Fitting an antibody Fv to an XRE family transcriptional regulator

How does an antibody grip a surface where acidic, basic and small polar side chains sit among only a few hydrophobic ones? Each polar group it covers gives up water and needs a partner in return. That is the problem posed by this patch of helices and loops on an XRE family transcriptional regulator from Pseudomonadota. All structures and outcomes here are computed, not measured.

Target sequence: MSLTAGQVRAARALLDWSQQKLSEESGVSLATIRRIESPRGPDRSTAPNKEAIRRSLENGGVLFLPKDGQGGAGVRLKK

Starting Fv: VH: QVQLVQSGAEVKKPGASVKVSCKAFGYTFTSKIIHWVRQAPGQGLEWVGWINPWKDATNYAQKFQGRVTMTRDTSISTAYMELSRLRSDDTAVYYCARIRAPLIRLDIWGQGTMVTVSS VL: DIQMTQSPSSVSASVGDRVTIACRASESIDDDLNWYQQRPGKAPQLLIYAASTLESGVPSRFSGSGSGTDFTLTINSLQPEDFATYYCQQSVDVSFTFGGGTKLEIK

Predicted structure:
Amino acid sequence: MSLTAGQVRAARALLDWSQQKLSEESGVSLATIRRIESPRGPDRSTAPNKEAIRRSLENGGVLFLPKDGQGGAGVRLKK
Amino acid sequence: QVQLVQSGAEVKKPGASVKVSCKAFGYTFTSKIIHWVRQAPGQGLEWVGWINPWKDATNYAQKFQGRVTMTRDTSISTAYMELSRLRSDDTAVYYCARIRAPLIRLDIWGQGTMVTVSS
Amino acid sequence: DIQMTQSPSSVSASVGDRVTIACRASESIDDDLNWYQQRPGKAPQLLIYAASTLESGVPSRFSGSGSGTDFTLTINSLQPEDFATYYCQQSVDVSFTFGGGTKLEIK
Repeated sequence: MSLTAGQVRAARALLDWSQQKLSEESGVSLATIRRIESPRGPDRSTAPNKEAIRRSLENGGVLFLPKDGQGGAGVRLKK
Repeated sequence: QVQLVQSGAEVKKPGASVKVSCKAFGYTFTSKIIHWVRQAPGQGLEWVGWINPWKDATNYAQKFQGRVTMTRDTSISTAYMELSRLRSDDTAVYYCARIRAPLIRLDIWGQGTMVTVSS
Repeated sequence: DIQMTQSPSSVSASVGDRVTIACRASESIDDDLNWYQQRPGKAPQLLIYAASTLESGVPSRFSGSGSGTDFTLTINSLQPEDFATYYCQQSVDVSFTFGGGTKLEIK
């Protein structure tokens, strides 16, 4: 399942996390997080980095939604 | 004083498992990721994996996938690394080290635990 | 997988010399590059992070430079206690990789 820049920004916003907070939780550098959230972002990041970010955001309380017949990729709170 | 204190040296036979502990002092254990790095005698540093003590998230180097397990006990501020099906080339000093963010670096290292695998 | 190549693998120098150690990444790592010092029989210690920032307590004779793929650690006015092995490490990927090390021997 791919991770988009918009999904990362939206997930952080739902959790009220700064990029610095995401760096602390994921172990991913701030420079990499800034790059992942940029328009060209995820194409330049490694699978381990994206997975670390995804897991941290999920542990923080979000669910990632893949695109499907009902809509594009998204994110929502678990509760 | 911030420090990481590791368990003592181990001697193991091939095929056995070893579990190394890393106890944190002087900071909030659950606030920082712990990395494990090993060093075979006369060789360089090799990354093994990491654990986020909050929520027990882990990431392992491909080489160790399926043989390494990292856990923690938050009640005693201790991280663990268990390596199974030991081989002679697993003989190394195993270090735990604390991450700092957002400028990612390993600022505090444990003293190391020598694991010797011999028949 | 980001490969880190250090050179030279070893160097002998005298007290007071200036020593330069190189580290090359297989792809751009911006400035997410750390240097560690490991004295014989001891754990590694953080020396420099973010390519050029000295860790607290590190003497000013140490400096780091570079960005992208090519990085340098410089020791000005080498002291006897600088006898150690030095490792670079990329931190752009959570799956860390280290250079092979440079052993500094004092003549």

Binder residues carry H: for the heavy chain or L: for the light, and residues without a prefix belong to the target. Numbering is sequential along each chain and follows no antibody scheme. Each round is compared with the parent, the best design up to that point.

Does H:p.Trp54Lys, which replaces a CDR-H2 tryptophan that only grazes Glu25 and Asn59, weaken the interaction? No, the predicted interaction tightens, and this variant becomes the parent. The lysine forms a salt bridge with Glu25, which probably outweighs the cost of lying near the positive charge of Lys21.

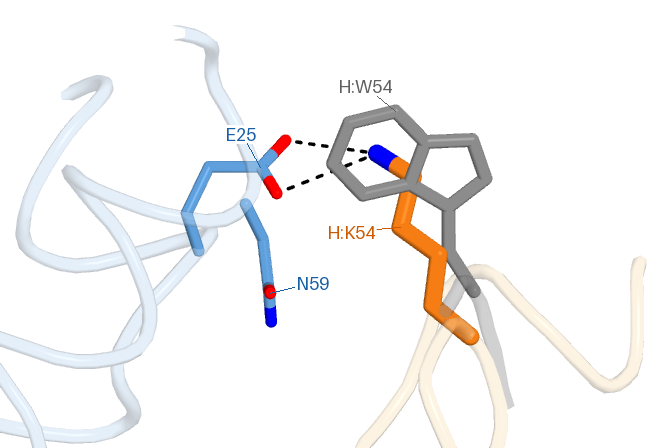
H:p.Trp54Lys beside Glu25 and Asn59, with the old side chain gray, the new one orange and target residues blue. The close-ups each come from a single predicted structure, whose polar contacts are dashed; the discussion ignores those that don't recur across predictions.

How does L:p.Ser91Arg rate, at a CDR-L3 serine in faint contact with Ser29? Very harmful to predicted binding, most likely, so the parent stays. The arginine cannot be placed reliably, leaving no contacts to explain the result, though it may simply be too large for the space.

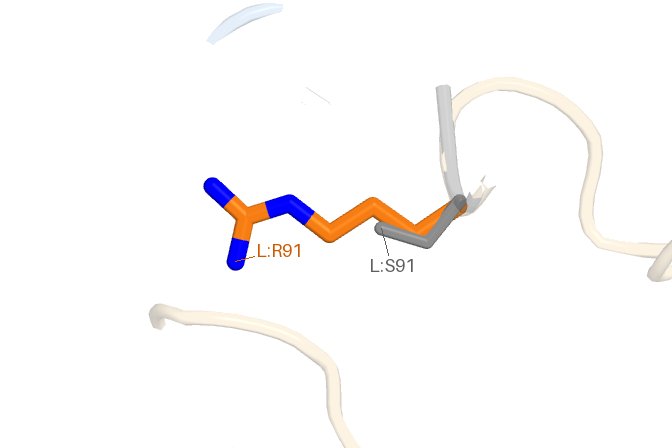
L:p.Ser91Arg, with no target residue near enough to be drawn.

The next round combines H:p.Ile33His + L:p.Asp93Val + L:p.Val94Pro. In CDR-H1, H:Ile33 brushes Glu25, Ser26 and Gly27. In CDR-L3, L:Asp93 rests against Thr46 and hydrogen-bonds to it, while L:Val94 lies against Val28, Pro48 and Ala52 and bonds to Asn49 through its backbone. Is the combination harmful or helpful? Very harmful, apparently, in the prediction, and it is dropped. The positions of all three new residues are uncertain. Valine cannot make a side-chain hydrogen bond and proline lacks a backbone NH, but no single substitution can be blamed.

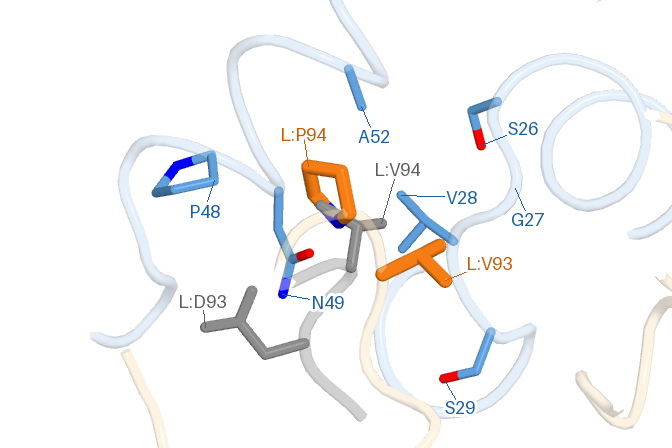
L:p.Val94Pro and L:p.Asp93Val with target residues including Val28, Pro48, Asn49 and Ala52.

Does H:p.Ile104Leu + L:p.Ser95Arg gain or lose affinity, given that H:Ile104 in CDR-H3 covers Gly27, Val28 and Ser29, and L:Ser95 in CDR-L3 just reaches Pro48? It loses a great deal of predicted affinity, and the parent stands. Neither new residue is modelled with confidence. Altered branching against the target loop or the bulk of arginine could be responsible.

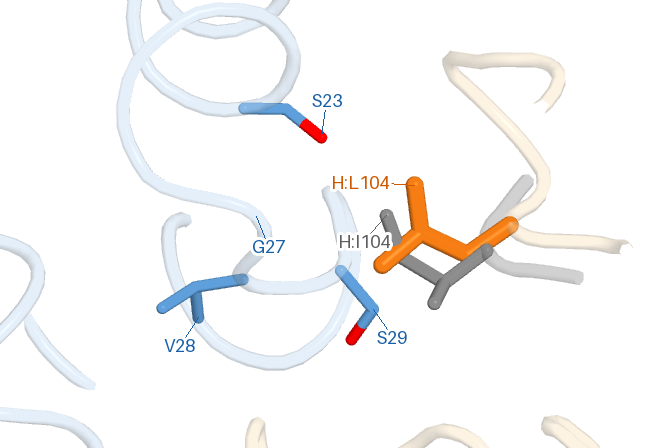
H:p.Ile104Leu with Ser23, Gly27, Val28 and Ser29.

H:p.Lys55Ile + H:p.Ile99Leu changes a CDR-H2 lysine lying against Asn59 and a CDR-H3 isoleucine resting on Gly27. Is this variant going to bind worse? No, it is predicted to bind far better, and both substitutions are carried forward. H:Ile55 contacts Arg55 as well as Asn59, whereas H:Leu99 only skims Gly27. Trading a positive charge near the target's arginine for a hydrophobic surface is a plausible benefit, although this round alone does not separate the two changes.

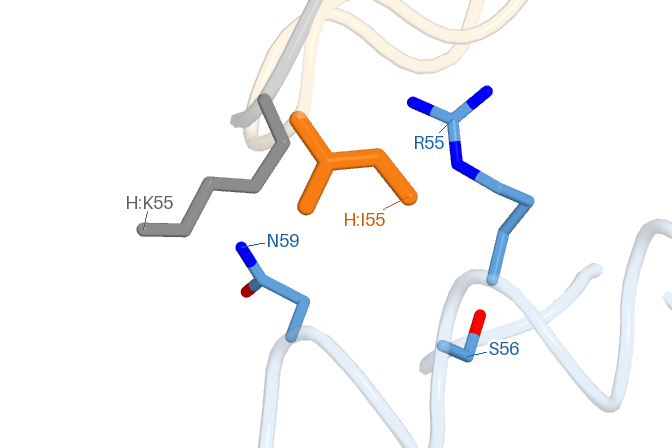
H:p.Lys55Ile with the target's Arg55, Ser56 and Asn59.

H:p.Pro102Ser + H:p.Ile104Met + L:p.Val92Ile alters both CDR3 loops. H:Pro102 sits against Gln20 and Leu30 and shares a backbone-to-backbone hydrogen bond with Leu30, H:Ile104 covers Gly27 through Ser29, and the L:Val92 backbone bonds to Thr32 and Asn49. Does this set weaken the interaction? Yes, it greatly weakens the modelled interaction and is not kept. The serine retains only a faint contact with Gln20, while methionine covers the same loop residues as before. The L:Ile92 backbone bonds to Ser29 and Thr32, and L:Asp93 loses its packing against Thr46. Losing the rigid proline and its hold on Leu30 may matter, but so may the light-chain shifts.

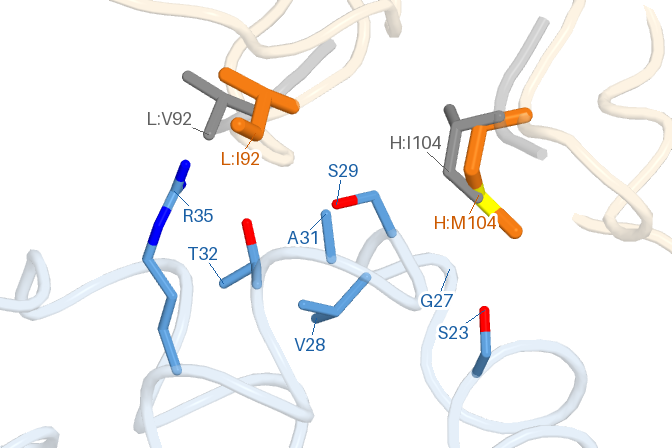
H:p.Ile104Met and L:p.Val92Ile with target residues including Gly27, Val28, Ser29 and Thr32.

H:p.Ile55Thr + L:p.Val92Thr + L:p.Asp93Thr replaces the isoleucine against Arg55 and Asn59, the valine whose backbone bonds to Thr32 and Asn49, and the aspartate that holds Thr46. How does it rate as a modification? Harmful to computed binding, most likely, so the parent is retained. L:Thr92 keeps the backbone bonds and adds hydrogen bonds to Thr32 and Arg35, but H:Thr55 contacts only Asn59, and L:Thr93 merely grazes Thr46 and Asn49. The losses seem to outweigh the added bonds.

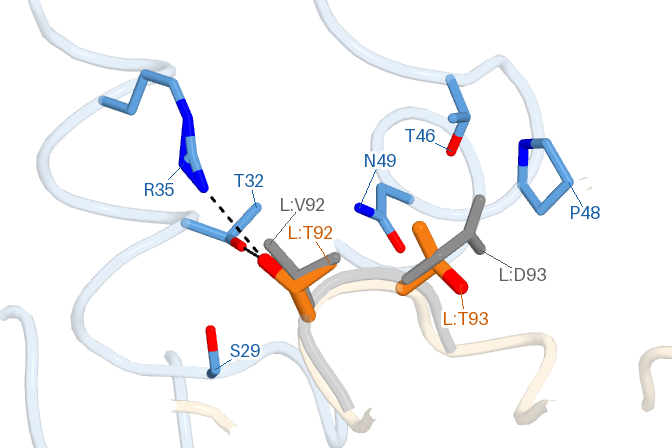
L:p.Val92Thr and L:p.Asp93Thr with target residues including Thr32, Arg35, Thr46 and Asn49.

Is L:p.Asp32Gly, which removes a CDR-L1 side chain hydrogen-bonded to Ser29, harmful or helpful? Harmful, apparently: predicted binding falls, and the aspartate stays. Glycine makes no lasting contact with the target. L:Val94 gains packing against Asn49, but this presumably cannot repay the missing hydrogen bond.

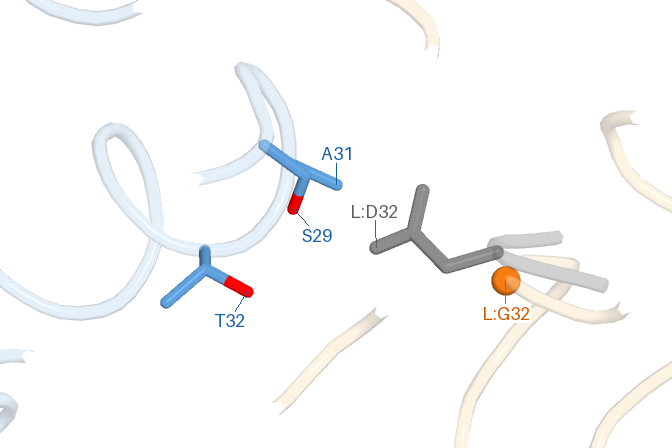
L:p.Asp32Gly with Ser29, Ala31 and Thr32.

Does L:p.Val94Leu gain or lose affinity, where the parent's valine nestles against Val28 and Pro48 and its backbone bonds to Asn49? It loses heavily in predicted affinity and is set aside. Leucine keeps the Asn49 bond and the Val28 contact but meets Gly27 in place of Pro48, and H:Ile55 loses its packing against Arg55. The longer side chain probably fits poorly enough to shift the interface, despite being hydrophobic like valine.

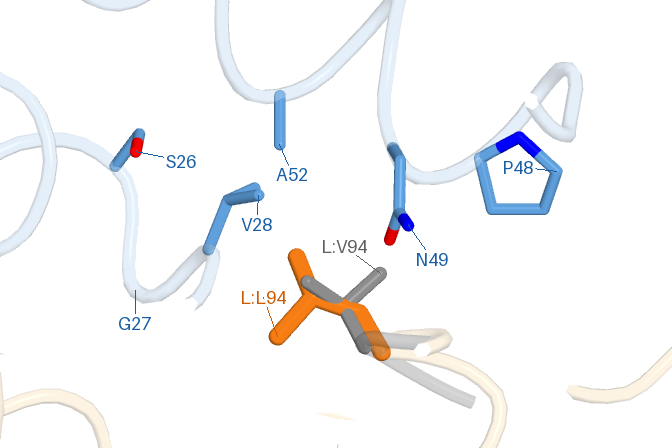
L:p.Val94Leu with target residues including Gly27, Val28, Pro48 and Asn49.

Is H:p.Leu99Ile, which restores isoleucine where leucine only skims Gly27, going to make the Fv bind worse? No, it is expected to bind about equally, and the parent keeps leucine. Isoleucine sits more closely on Gly27 to no evident advantage. This suggests that H:p.Lys55Ile supplies the large gain seen when the two positions change together.

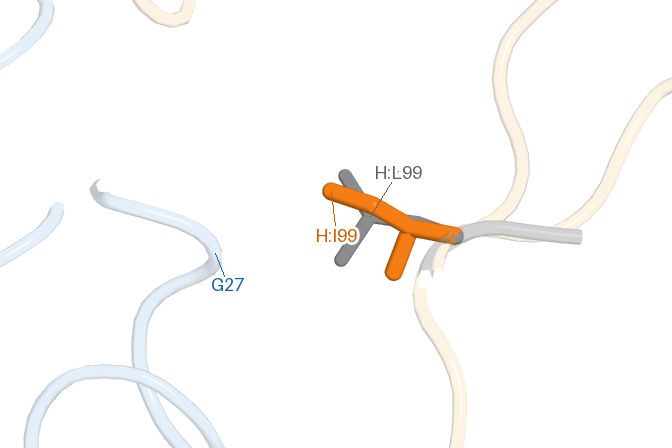
H:p.Leu99Ile beside Gly27.

H:p.Trp50Leu + H:p.Asp56Tyr + L:p.Val92Asn spans both chains. In CDR-H2, H:Trp50 leans on Ala52 and H:Asp56 has no stable target contact, while the L:Val92 backbone bonds to Thr32 and Asn49. Does the combination weaken the interaction? No, the computed interaction tightens, and all three substitutions enter the parent. L:Asn92 keeps both backbone bonds and adds a hydrogen bond to Thr32, and H:Leu99 now settles onto Gly27. Neither H:Leu50 nor H:Tyr56 contacts the target consistently. The added polar bond may help, but indirect effects of the heavy-chain changes cannot be excluded.

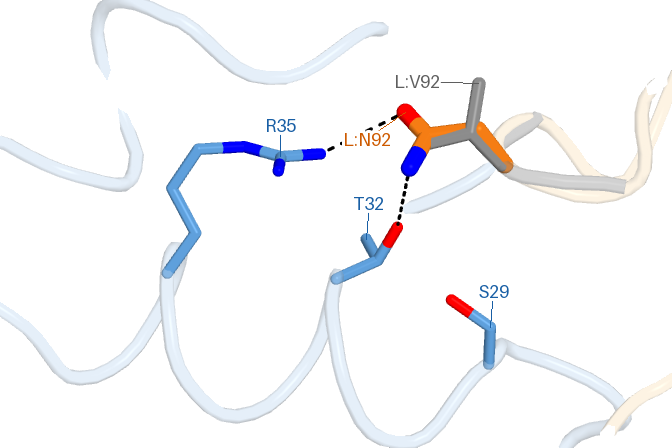
L:p.Val92Asn with Ser29, Thr32 and Arg35.

How does L:p.Ser91Tyr + L:p.Asp93Ser rate, replacing the serine that brushes Ser29 and the aspartate bonded to Thr46? Very harmful to modelled binding, most likely, and the parent is unchanged. Tyrosine presses against Ser29, while L:Ser93 makes only glancing contact with Thr46, Pro48 and Asn49. The backbone bond from H:Pro102 to Leu30 and the added bond from L:Asn92 to Thr32 both disappear. Crowding by the ring, a looser hold on Thr46, or both could displace the neighbouring loops.

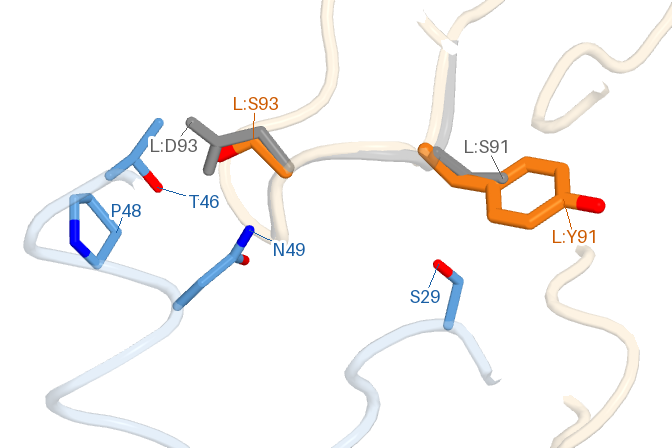
L:p.Asp93Ser and L:p.Ser91Tyr with Ser29, Thr46, Pro48 and Asn49.

H:p.Ala57Trp + H:p.Thr58Glu + L:p.Asp93Lys replaces the partner of Thr46 and two CDR-H2 residues that meet Arg55, H:Ala57 by packing and H:Thr58 by a backbone hydrogen bond. Is it harmful or helpful? Very harmful to predicted binding, apparently, and it goes no further. Tryptophan spreads over Glu51, Ala52 and Arg55, but H:Glu58 has no persistent contact and L:Val94 loses its packing against Val28. L:Lys93 touches Thr46 without the hydrogen bond and brings a positive charge near Arg35. Lost bonds and repulsion plausibly outweigh the extra packing.

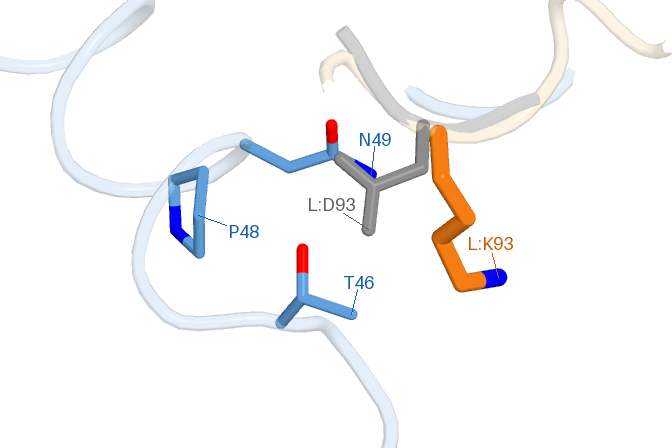
L:p.Asp93Lys with Thr46, Pro48 and Asn49.

Does H:p.Ile55Trp gain or lose affinity by replacing the isoleucine that lies against Arg55 and Asn59? Neither; predicted affinity is conserved, and isoleucine remains in the parent. Tryptophan contacts Glu25, Ser56 and Asn59, and H:Ala101 gains contact with Ser23. This position seems to have room for hydrophobic side chains of different sizes, with new contacts making up for the one with Arg55.

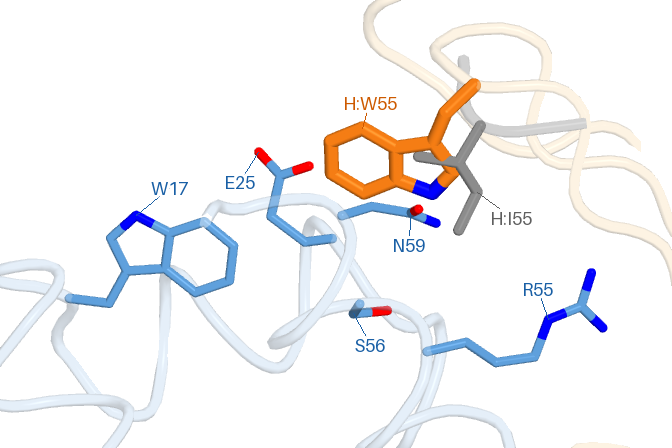
H:p.Ile55Trp with the target's Trp17, Glu25, Arg55, Ser56 and Asn59.

Is H:p.Ile104Ala, which shortens the side chain covering Gly27, Val28 and Ser29, going to make the Fv bind worse? Yes, it is predicted to bind worse, and the parent stays. Alanine reaches only Ser29. H:Pro102 gains a backbone hydrogen bond to Ser23, but uncovering Gly27 and Val28 probably costs more.

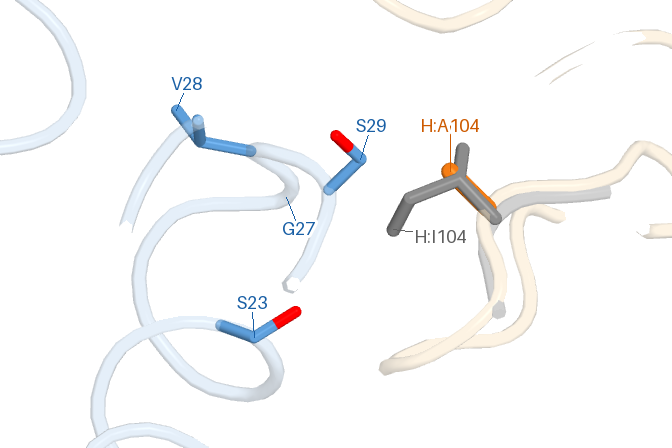
H:p.Ile104Ala with Ser23, Gly27, Val28 and Ser29.

Which design ranks best overall? It is the one carrying H:p.Trp50Leu + H:p.Trp54Lys + H:p.Lys55Ile + H:p.Asp56Tyr + H:p.Ile99Leu + L:p.Val92Asn. It is predicted to bind far better than the starting Fv, and its interface is modelled with confidence.

Final Fv: VH: QVQLVQSGAEVKKPGASVKVSCKAFGYTFTSKIIHWVRQAPGQGLEWVGLINPKIYATNYAQKFQGRVTMTRDTSISTAYMELSRLRSDDTAVYYCARLRAPLIRLDIWGQGTMVTVSS VL: DIQMTQSPSSVSASVGDRVTIACRASESIDDDLNWYQQRPGKAPQLLIYAASTLESGVPSRFSGSGSGTDFTLTINSLQPEDFATYYCQQSNDVSFTFGGGTKLEIK

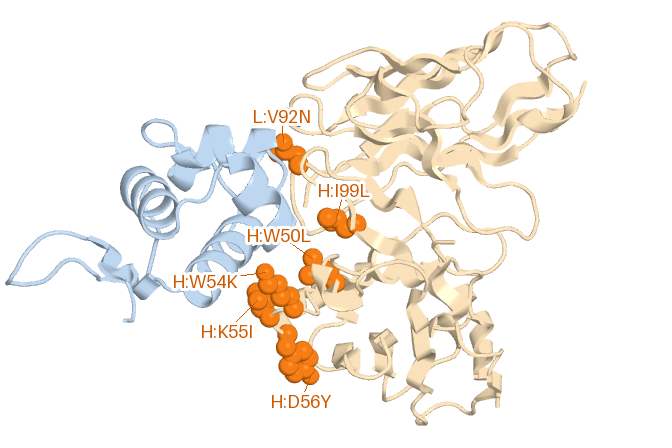
The whole final complex, with the target pale blue, the binder pale orange and side chains that differ from the start as orange spheres.

What does this target want from a binder? In CDR-H2, the predictions favor lysine at H:54 to pair with Glu25, and a hydrophobic residue, isoleucine or tryptophan, at H:55 beside Asn59. Around them, H:Asn52 bonds to the Glu25 backbone, and H:Ala57 and H:Thr58 hold Arg55. In CDR-H3, they favor keeping H:Pro102 against Gln20 and Leu30, and H:Ile104 across Gly27 to Ser29, while H:99 accepts leucine or isoleucine.

On the light chain, the favored design uses three aspartates: L:Asp30 pairs with Arg35, L:Asp32 bonds to Ser29 and L:Asp93 bonds to Thr46. It also has asparagine at L:92 to meet Thr32, a small serine at L:91 and a compact valine at L:94 against Val28 and Pro48.

The predictions argue against lysine at H:55, large side chains at L:91, leucine at L:94, and cutting back H:Ile104 or L:Asp32. Every variant that replaces L:Asp93, H:Pro102 or H:Thr58 also ranks lower, though always alongside other substitutions, so the case for keeping each of those is less direct.